# Redesigning a minibinder against SAP18

The target is metazoan histone deacetylase complex subunit SAP18, and the binder is a 94-residue minibinder. All structures and binding outcomes here are computational estimates, and none has been measured.

Target sequence: MQTCPLLLRVFTTNNGRHHRMDEFARGNVPSSELQIYTWMDATLKELTSLVKEVYPEARKKGTHFNFAIVFPDLKRPGYRVKEIGSTMSGRKGTEDSMTLQSQKFQIGDYLDIAITPPNRAPPPSGRMRPY

Starting design: QSSSSYHHRFLVGPPVEVGGKQYRKLYLYIKGKLVELGIFQPIEQKDVMTIKDLEEILKKAKEQLKTAEGEEKELLKEAIKILKLMIKKAKKAQ

In silico complex, binder last:
Amino acid sequence: MQTCPLLLRVFTTNNGRHHRMDEFARGNVPSSELQIYTWMDATLKELTSLVKEVYPEARKKGTHFNFAIVFPDLKRPGYRVKEIGSTMSGRKGTEDSMTLQSQKFQIGDYLDIAITPPNRAPPPSGRMRPY
Amino acid sequence: QSSSSYHHRFLVGPPVEVGGKQYRKLYLYIKGKLVELGIFQPIEQKDVMTIKDLEEILKKAKEQLKTAEGEEKELLKEAIKILKLMIKKAKKAQ
């Protein structure tokens, strides 16, 4: 268990799609950055709650949050994305208790959150969706 | 026995200018609310807060408490308790 908080760099979209990996190229990051100091046992539910405090519109029941880790590609310049799980405002989900530690998040990785408003379906993904 | 929950998170705000220098405000997320801690963060991010960083945050929170009122005062009292616990656990784990 980490005893001091670590920096978590979080990026959000509001269209249900993750940022393109070229937005992280050449030392750049997307403009939607949130900087959070937290511990590796932070859960998706807890991170969702904090995001909703920053973006009150995301509190609407049925808002979907798709979490992905953005990390350096070891074989070539650039970043890769790994979708890890999802949450939904106003509904308990099976992935709410998932932690960053369980998904092997590392210092220097980014967290990308694709937010889908309640009036549209989230884009398809390669993961089983709990909602 | 200590609390089983470490659900308190820091949020770093956007840059603000004070005295010709740029700073970022620090907030502590407590009980569904962001409590402003009256503390600047360097423009450059640290990957990990240190015990010294936490102690500086605590010092500033105690100063802020002297002028706080109402719900802000109660949240700030809770923030101070949480910061003290964070520091105690971090020192014990050295």
């Amino acid at each position: 268990m980490q005893t001091c908080p670590l920096l978590l760099r979080v990026f959000t979209t509001n269209n249900g799609r993750h940022h393109r990996m070229d937005e992280f190229a050449r030392g750049n990051v997307p403009s939607s950055e949130l900087q959070i100091y937290t511990w590796m046992d932070a859960t998706l539910k807890e991170l969702t709650s904090l995001v909703k405090e920053v973006y009150p519109e995301a509190r609407k029941k049925g808002t979907h949050f798709n979490f992905a880790i953005v990390f350096p590609d070891l074989k070539r310049p650039g970043y890769r994305v790994k979708e890890i799980g999802s949450t939904m405002s106003g509904r308990k989900g099976t992935e709410d208790s998932m932690t960053l530690q369980s998904q092997k998040f590392q210092i220097g990785d980014y967290l990308d959150i694709a937010i889908t408003p309640p009036n549209r379906a989230p884009p398809p993904s390669g993961r089983m969706r709990p909602y | 026995q200590s609390s089983s929950s470490y659900h308190h998170r820091f949020l770093v705000g956007p840059p603000v200018e004070v005295g010709g220098k740029q700073y970022r405000k620090l907030y502590l997320y407590i009980k569904g609310k962001l409590v402003e801690l009256g503390i600047f963060q360097p423009i450059e991010q640290k990957d990990v807060m240190t015990i010294k960083d936490l102690e500086e945050i605590l010092k500033k929170a105690k100063e802020q408490l002297k002028t706080a009122e109402g719900e802000e005062k109660e949240l700030l009292k809770e923030a101070i308790k949480i910061l003290k616990l964070m520091i105690k656990k971090a020192k014990k784990a050295q």

The starting design makes backbone-to-backbone hydrogen bonds along two stretches: binder F10 and V12 pair with target Y37 and Q35, and binder D47 and M49 with target L7 and P5. Binder H7 and R9 reach target E46, while binder Y29 lies against target S49, L50 and E53 on the same helix. The binder's second helix meets target W39 and T3.

Each variant is built on the best design so far, called the parent sequence, and compared with it.

## 1. Y6→R and L54→M

Binder Y6, in a loop, grazes target M1 and W39. Binder L54, in the first helix, just reaches target C4 and P5.

Model output for the pair: improved binding. Both changes enter the parent sequence. R6 hydrogen-bonds to the backbone of target Q2 and rests on W39, and M54 settles against target P5, although binder V48 leaves target C4. Longer, flexible side chains may close small gaps here, but neither change can be credited alone.

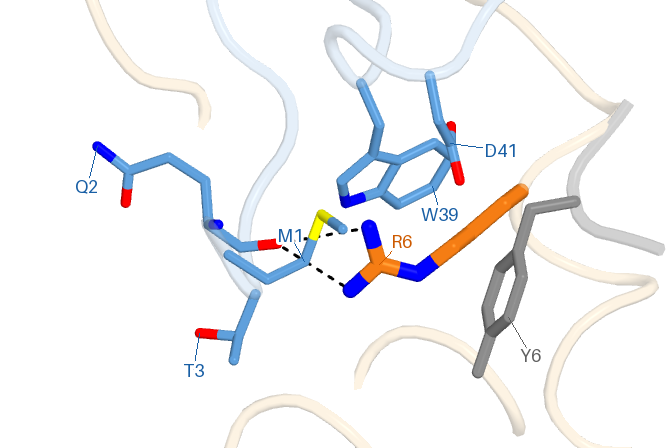
Y6→R beside target M1, Q2, T3, W39 and D41, with the old side chain gray, the new one orange and target residues blue. The close-ups each come from a single predicted structure, whose polar contacts are dashed; a bond that most other predictions lack is treated as absent in the text.

## 2. A90→P

Binder A90, in the second helix, lightly touches target T3 and C4.

The predicted outcome is a large loss of binding, so A90 stays. P90 holds no steady contact, and other contacts disappear, including binder A93 with target T3 and binder M54 with target P5. Proline lacks the backbone NH a helix needs and probably distorts this one.

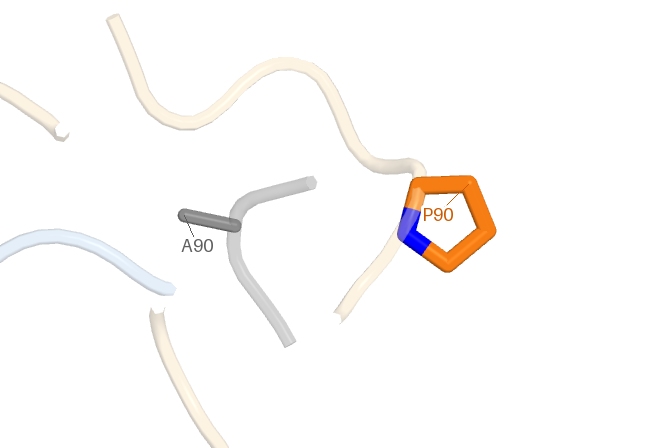
A90→P, with the old binder overlaid on the new pose and no target residue near enough to draw.

## 3. F10→M and Q45→V

Binder F10, in the first strand, sits against target P5 and Y37. Binder loop residue Q45 touches target L7 and R9 and hydrogen-bonds to Q35.

Entry for this pair: a large predicted regression, and the parent sequence stands. M10 touches target W39 instead and loses the backbone pairing with Y37, while V45 merely rests on target Q35. Either disturbed strand pairing or the lost glutamine contacts could be responsible.

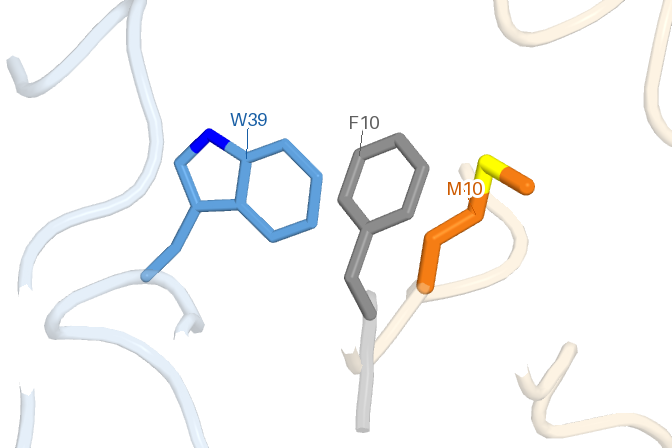
F10→M near target W39, with the old binder overlaid on the new pose.

## 4. S5→W and R6→I

Binder S5 brushes target W39, while its loop neighbour R6 engages target W39 and the Q2 backbone.

Model output: impaired binding, and neither change is kept. Neither W5 nor I6 finds a lasting contact. Losing the arginine's interactions is a plausible cause, since isoleucine has neither its reach nor its side-chain hydrogen bonding, though W5 may contribute.

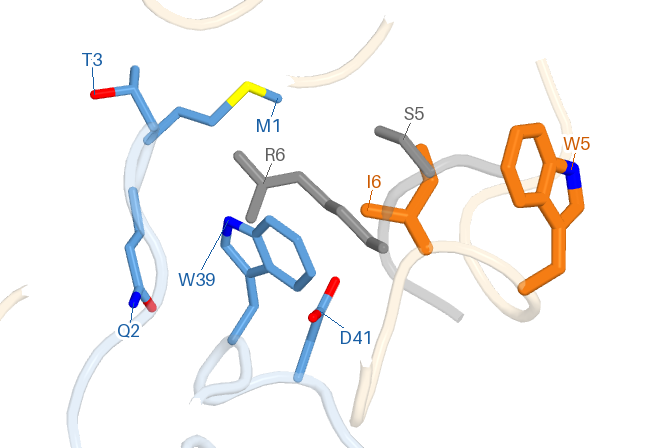
S5→W and R6→I with target M1, Q2, T3, W39 and D41.

## 5. Y29→L and K46→D

Binder Y29, in the third strand, covers target S49, L50 and E53. Binder loop residue K46 hydrogen-bonds through its backbone to target Y37.

The computed outcome is a large loss of binding, and the variant is dropped. L29 reaches only target L50, while D46 keeps the backbone bond. Binder R9 also loses its hydrogen bond to target T38. Leucine may cover too little of the helix, but the charge reversal could matter too.

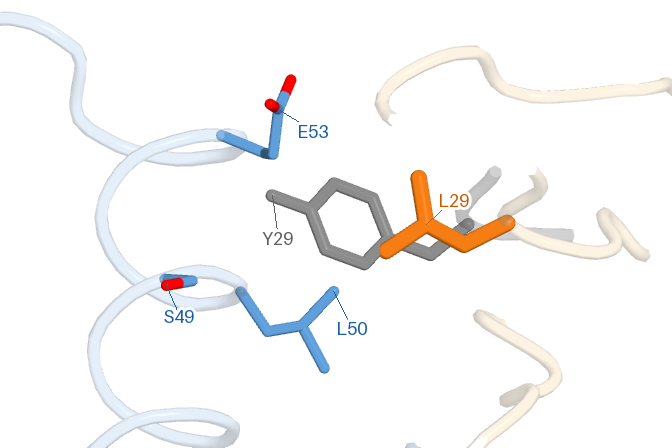
Y29→L with target S49, L50 and E53.

## 6. R6→Y and R24→Y

Binder R6 contacts target Q2 and W39, and binder R24, in the third strand, hydrogen-bonds to target Q35.

Entry for the two tyrosines: predicted binding falls far below that of the parent sequence, which is retained. Y6 only skims target W39, and Y24 has no stable partner. Each change removes a hydrogen bond, so either or both may explain the fall.

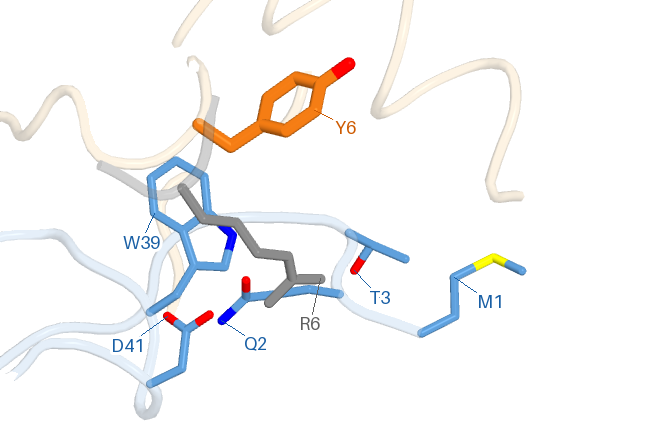
R6→Y with target M1, Q2, T3, W39 and D41.

## 7. R24→H and D47→T

Binder R24 bonds to target Q35, and binder loop residue D47 pairs its backbone with target L7.

Model output: essentially unaltered binding, so the parent sequence stays. H24 loses its contact. T47 keeps the pairing and touches target I107, and binder I43 meets target Y37. The R24 bond appears dispensable, unless these gains offset its loss.

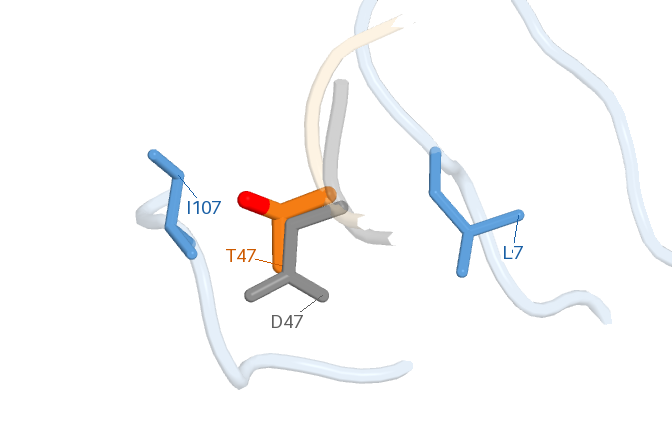
D47→T with target L7 and I107.

## 8. F40→W

Binder F40, in the fourth strand, has no consistent contact with the target.

The predicted outcome is a gain in binding, and W40 joins the parent sequence. It lies against target Y37, and binder R9 gains contact with target L50. The larger indole ring probably spans a gap that phenylalanine cannot.

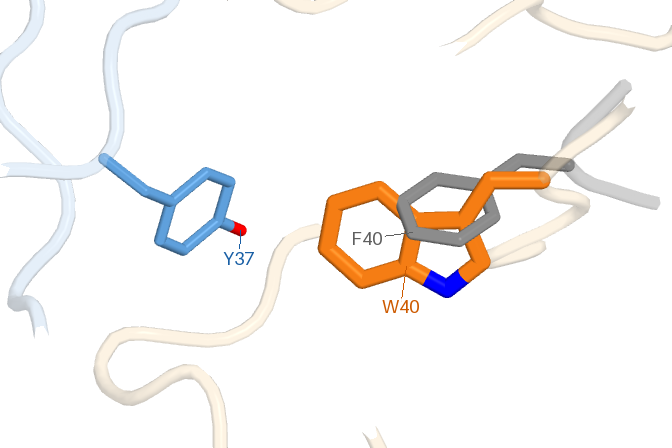
F40→W with target Y37.

## 9. G19→N

Binder G19 sits in a loop away from the target.

Entry for G19→N: a modelled regression from the parent sequence, so glycine remains. N19 makes no steady contact either, leaving the result unexplained by the interface. The loop may need glycine's backbone freedom.

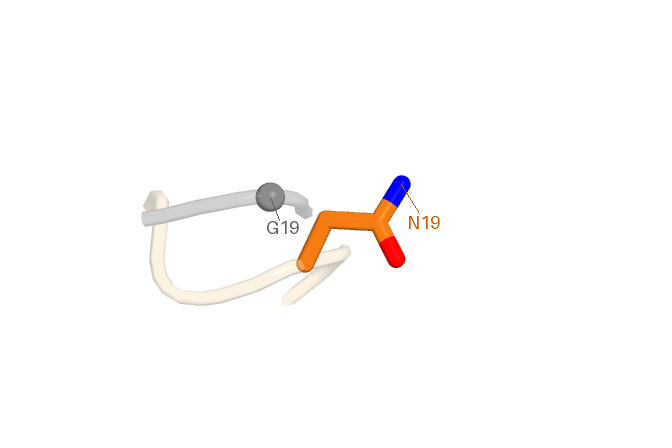
G19→N, with no target residue near enough to draw.

## 10. D47→T

Binder D47 pairs with the backbone of target L7 and, in this parent sequence, also touches target I107.

Model output for this change alone: impaired binding, and D47 stays. T47 preserves both interactions, so the contacts offer no explanation. The same change is neutral alongside R24→H in variant 7, suggesting that its effect depends on the surrounding sequence.

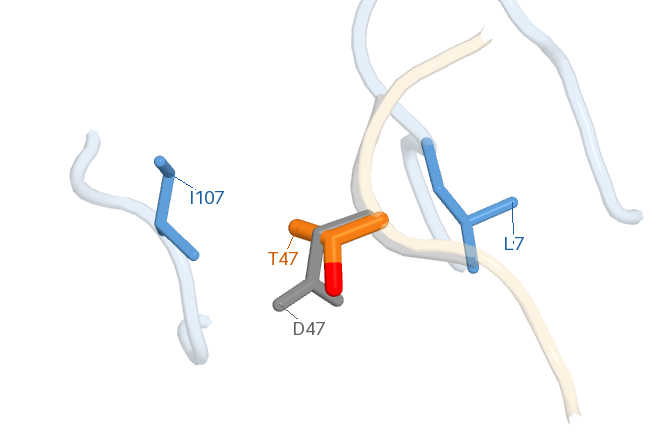
D47→T beside target L7 and I107.

## 11. S5→L

Binder S5 makes only glancing contact with target W39.

The expected outcome is no real change in binding, and the variant is not adopted. L5 rests on W39, and binder R6 gains contact with target D41 and a salt bridge to E46, while binder R9 stops packing against E46. These shifts may roughly cancel.

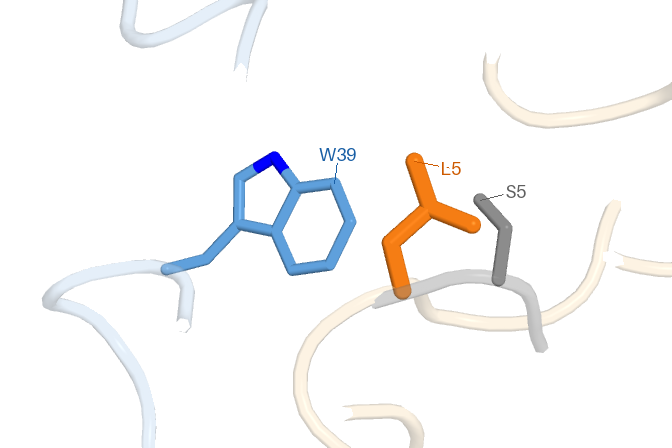
S5→L with target W39.

## 12. Q45→I and V48→I

Binder Q45 touches target L7 and R9 and hydrogen-bonds to Q35. In the same loop, V48 rests on target L6.

Entry for the two isoleucines: a large computed regression, and both are discarded. I45 touches target L7 and Q35 but loses the hydrogen bond and the contact with target R9. I48 still meets target L6. Lost polar contact is a likely cause, though extra bulk at binder position 48 cannot be excluded.

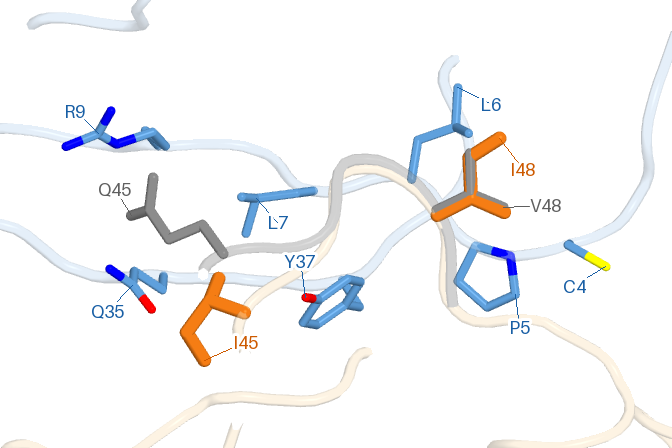
Q45→I and V48→I with target residues including L6, L7, R9 and Q35.

## 13. R9→H and P42→H

Binder loop residue R9 touches target I36 and L50, hydrogen-bonds to T38 and forms a salt bridge with E46. Binder P42, in another loop, has no steady contact.

Model output: improved binding, and both histidines are carried forward. H9 retains target T38 and L50 without the salt bridge, and H42 finds no partner. Binder H7 gains contact with target W39 and A42, plus a backbone hydrogen bond to E46. The shorter H9 may let H7 settle closer, although removing the proline could also help.

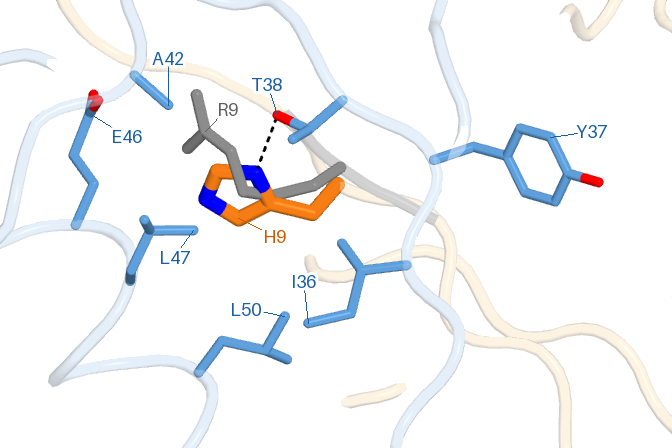
Binder R9→H with target residues including I36, T38, E46 and L50.

## 14. Y29→F and D47→V

Binder Y29 covers target S49, L50 and E53 and hydrogen-bonds to the S49 backbone. Binder D47 contacts target L7 and I107.

The predicted outcome is no real change in binding, so the parent sequence holds. F29 covers the same residues without the hydrogen bond, and V47 keeps the aspartate's contacts. The tyrosine ring seems to matter more than its hydroxyl.

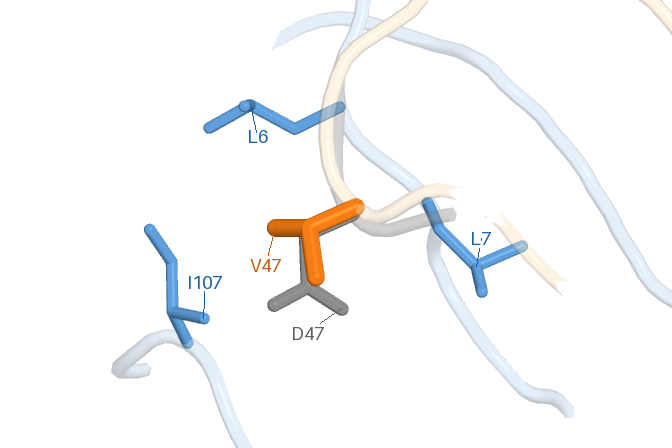
D47→V with target L6, L7 and I107.

## 15. G32→H and Q45→E

Binder loop residue G32 grazes target E53. Binder Q45 rests on target L7 and hydrogen-bonds to target R9 and Q35.

Entry for this pair: a large predicted regression, and neither change is kept. The binder cannot be placed reliably, so its new contacts are unknown. Replacing glycine may strain the loop, or the added negative charge may be unfavorable.

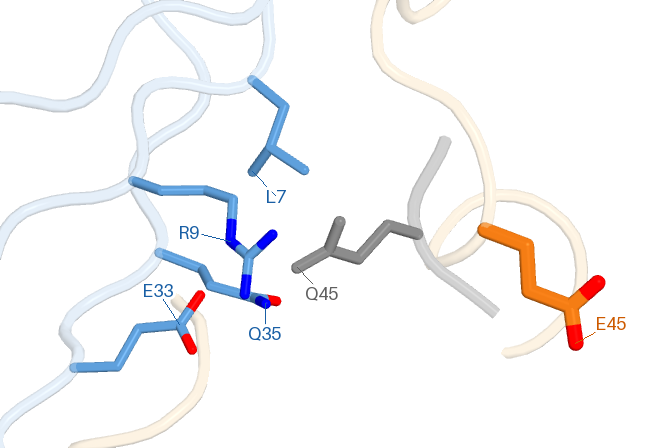
Q45→E with target L7, R9, E33 and Q35.

## 16. H7→Y

Binder loop residue H7 touches target W39 and A42 and hydrogen-bonds to D41 and E46.

Model output: binding about unaltered, and H7 stays. Y7 keeps target W39 and the D41 hydrogen bond but gives up A42 and E46. The retained contacts may be enough for this position.

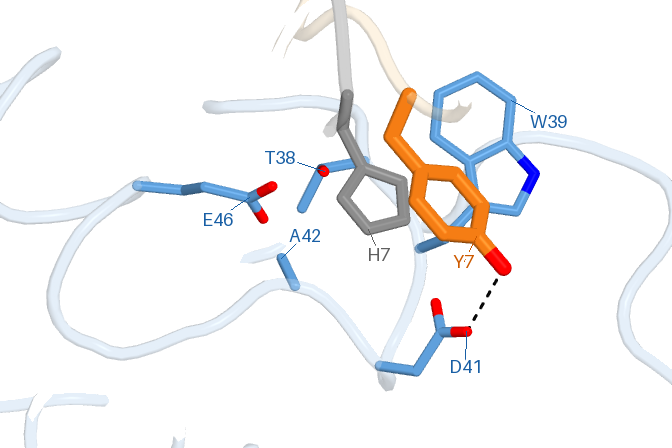
H7→Y with target T38, W39, D41, A42 and E46.

## 17. H7→N and Q45→E

Binder H7 hydrogen-bonds to target D41 and E46, and binder Q45 to target R9 and Q35.

The computed outcome is no real change in binding, and the parent sequence continues. N7 still bonds to both acids. E45 forms a salt bridge with target R9 but sits near target E33, so attraction and repulsion may balance. This tolerance points toward G32→H as the problem in variant 15, without isolating it.

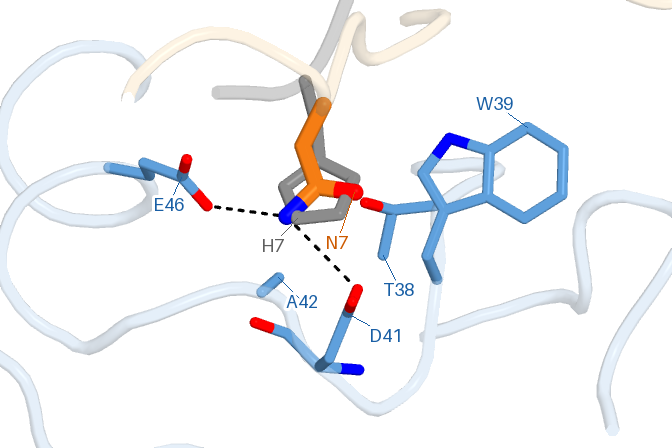
H7→N with target T38, W39, D41, A42 and E46.

## 18. T50→I and I51→W

Binder T50, in a loop, and I51, in the first helix, each just reach target C4.

Entry for these changes: a modelled regression, and the variant is set aside. Both new residues still only skim C4, while binder V48 and M54 lose target L6 and P5. The added bulk may displace these neighbours.

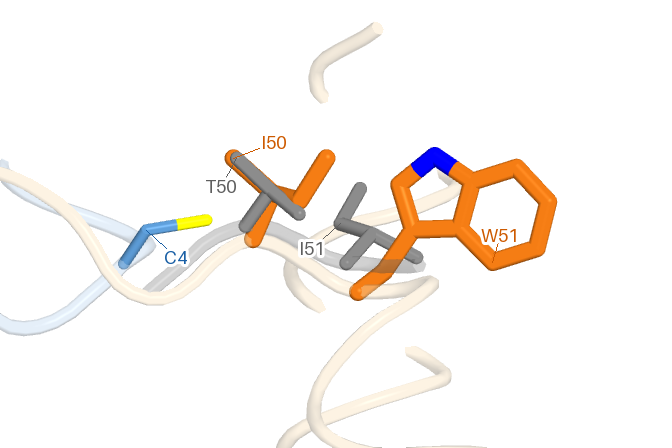
T50→I and I51→W with target C4.

## 19. Q45→W and M49→Y

Binder Q45 contacts target L7, R9 and Q35. Binder loop residue M49 lies against target P5 and Y37 and pairs with the P5 backbone.

Model output: impaired binding, so the parent sequence is unchanged. Y49 preserves the methionine's contacts, whereas W45 touches only target R9 and loses the hydrogen bonds. That makes W45 the likelier cause, though it is not tested alone.

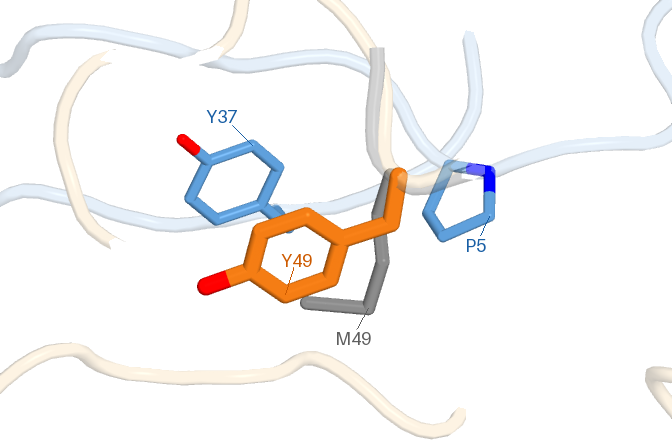
M49→Y with target P5 and Y37.

## The final design

Variant 13 is the best overall, carrying Y6→R, R9→H, F40→W, P42→H and L54→M. Its predicted binding is far better than that of the starting design, and its interface is modelled with confidence.

Final sequence: QSSSSRHHHFLVGPPVEVGGKQYRKLYLYIKGKLVELGIWQHIEQKDVMTIKDMEEILKKAKEQLKTAEGEEKELLKEAIKILKLMIKKAKKAQ

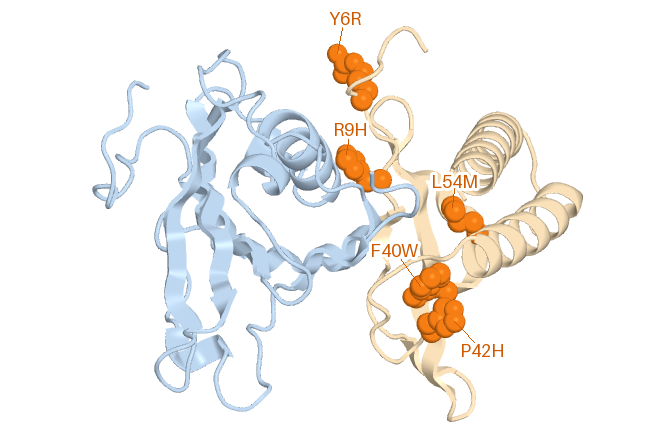
The final complex, with the target pale blue, the binder pale orange and side chains that differ from the start as orange spheres.

## What SAP18 wants from a binder

The predictions favor intact backbone pairing from binder positions 10, 12, 47 and 49, with hydrophobic side chains around target P5 and Y37: binder F10, V12, M49, M54 and W40. Of the adopted changes, only F40→W shows its benefit in isolation.

Elsewhere on the binder, they favor an aromatic ring at 29 against the target helix and a polar side chain, such as glutamine, at 45. Near target T38 to E46, they favor arginine at binder position 6, a hydrogen-bonding residue at 7 and histidine at 9, although R6 and H9 each arrive with a second change.

The predictions disfavor proline at binder position 90 and replacement of binder G19. Paired changes also argue, less directly, against hydrophobic residues at 45, extra bulk at 50 and 51, and replacing binder F10 or G32.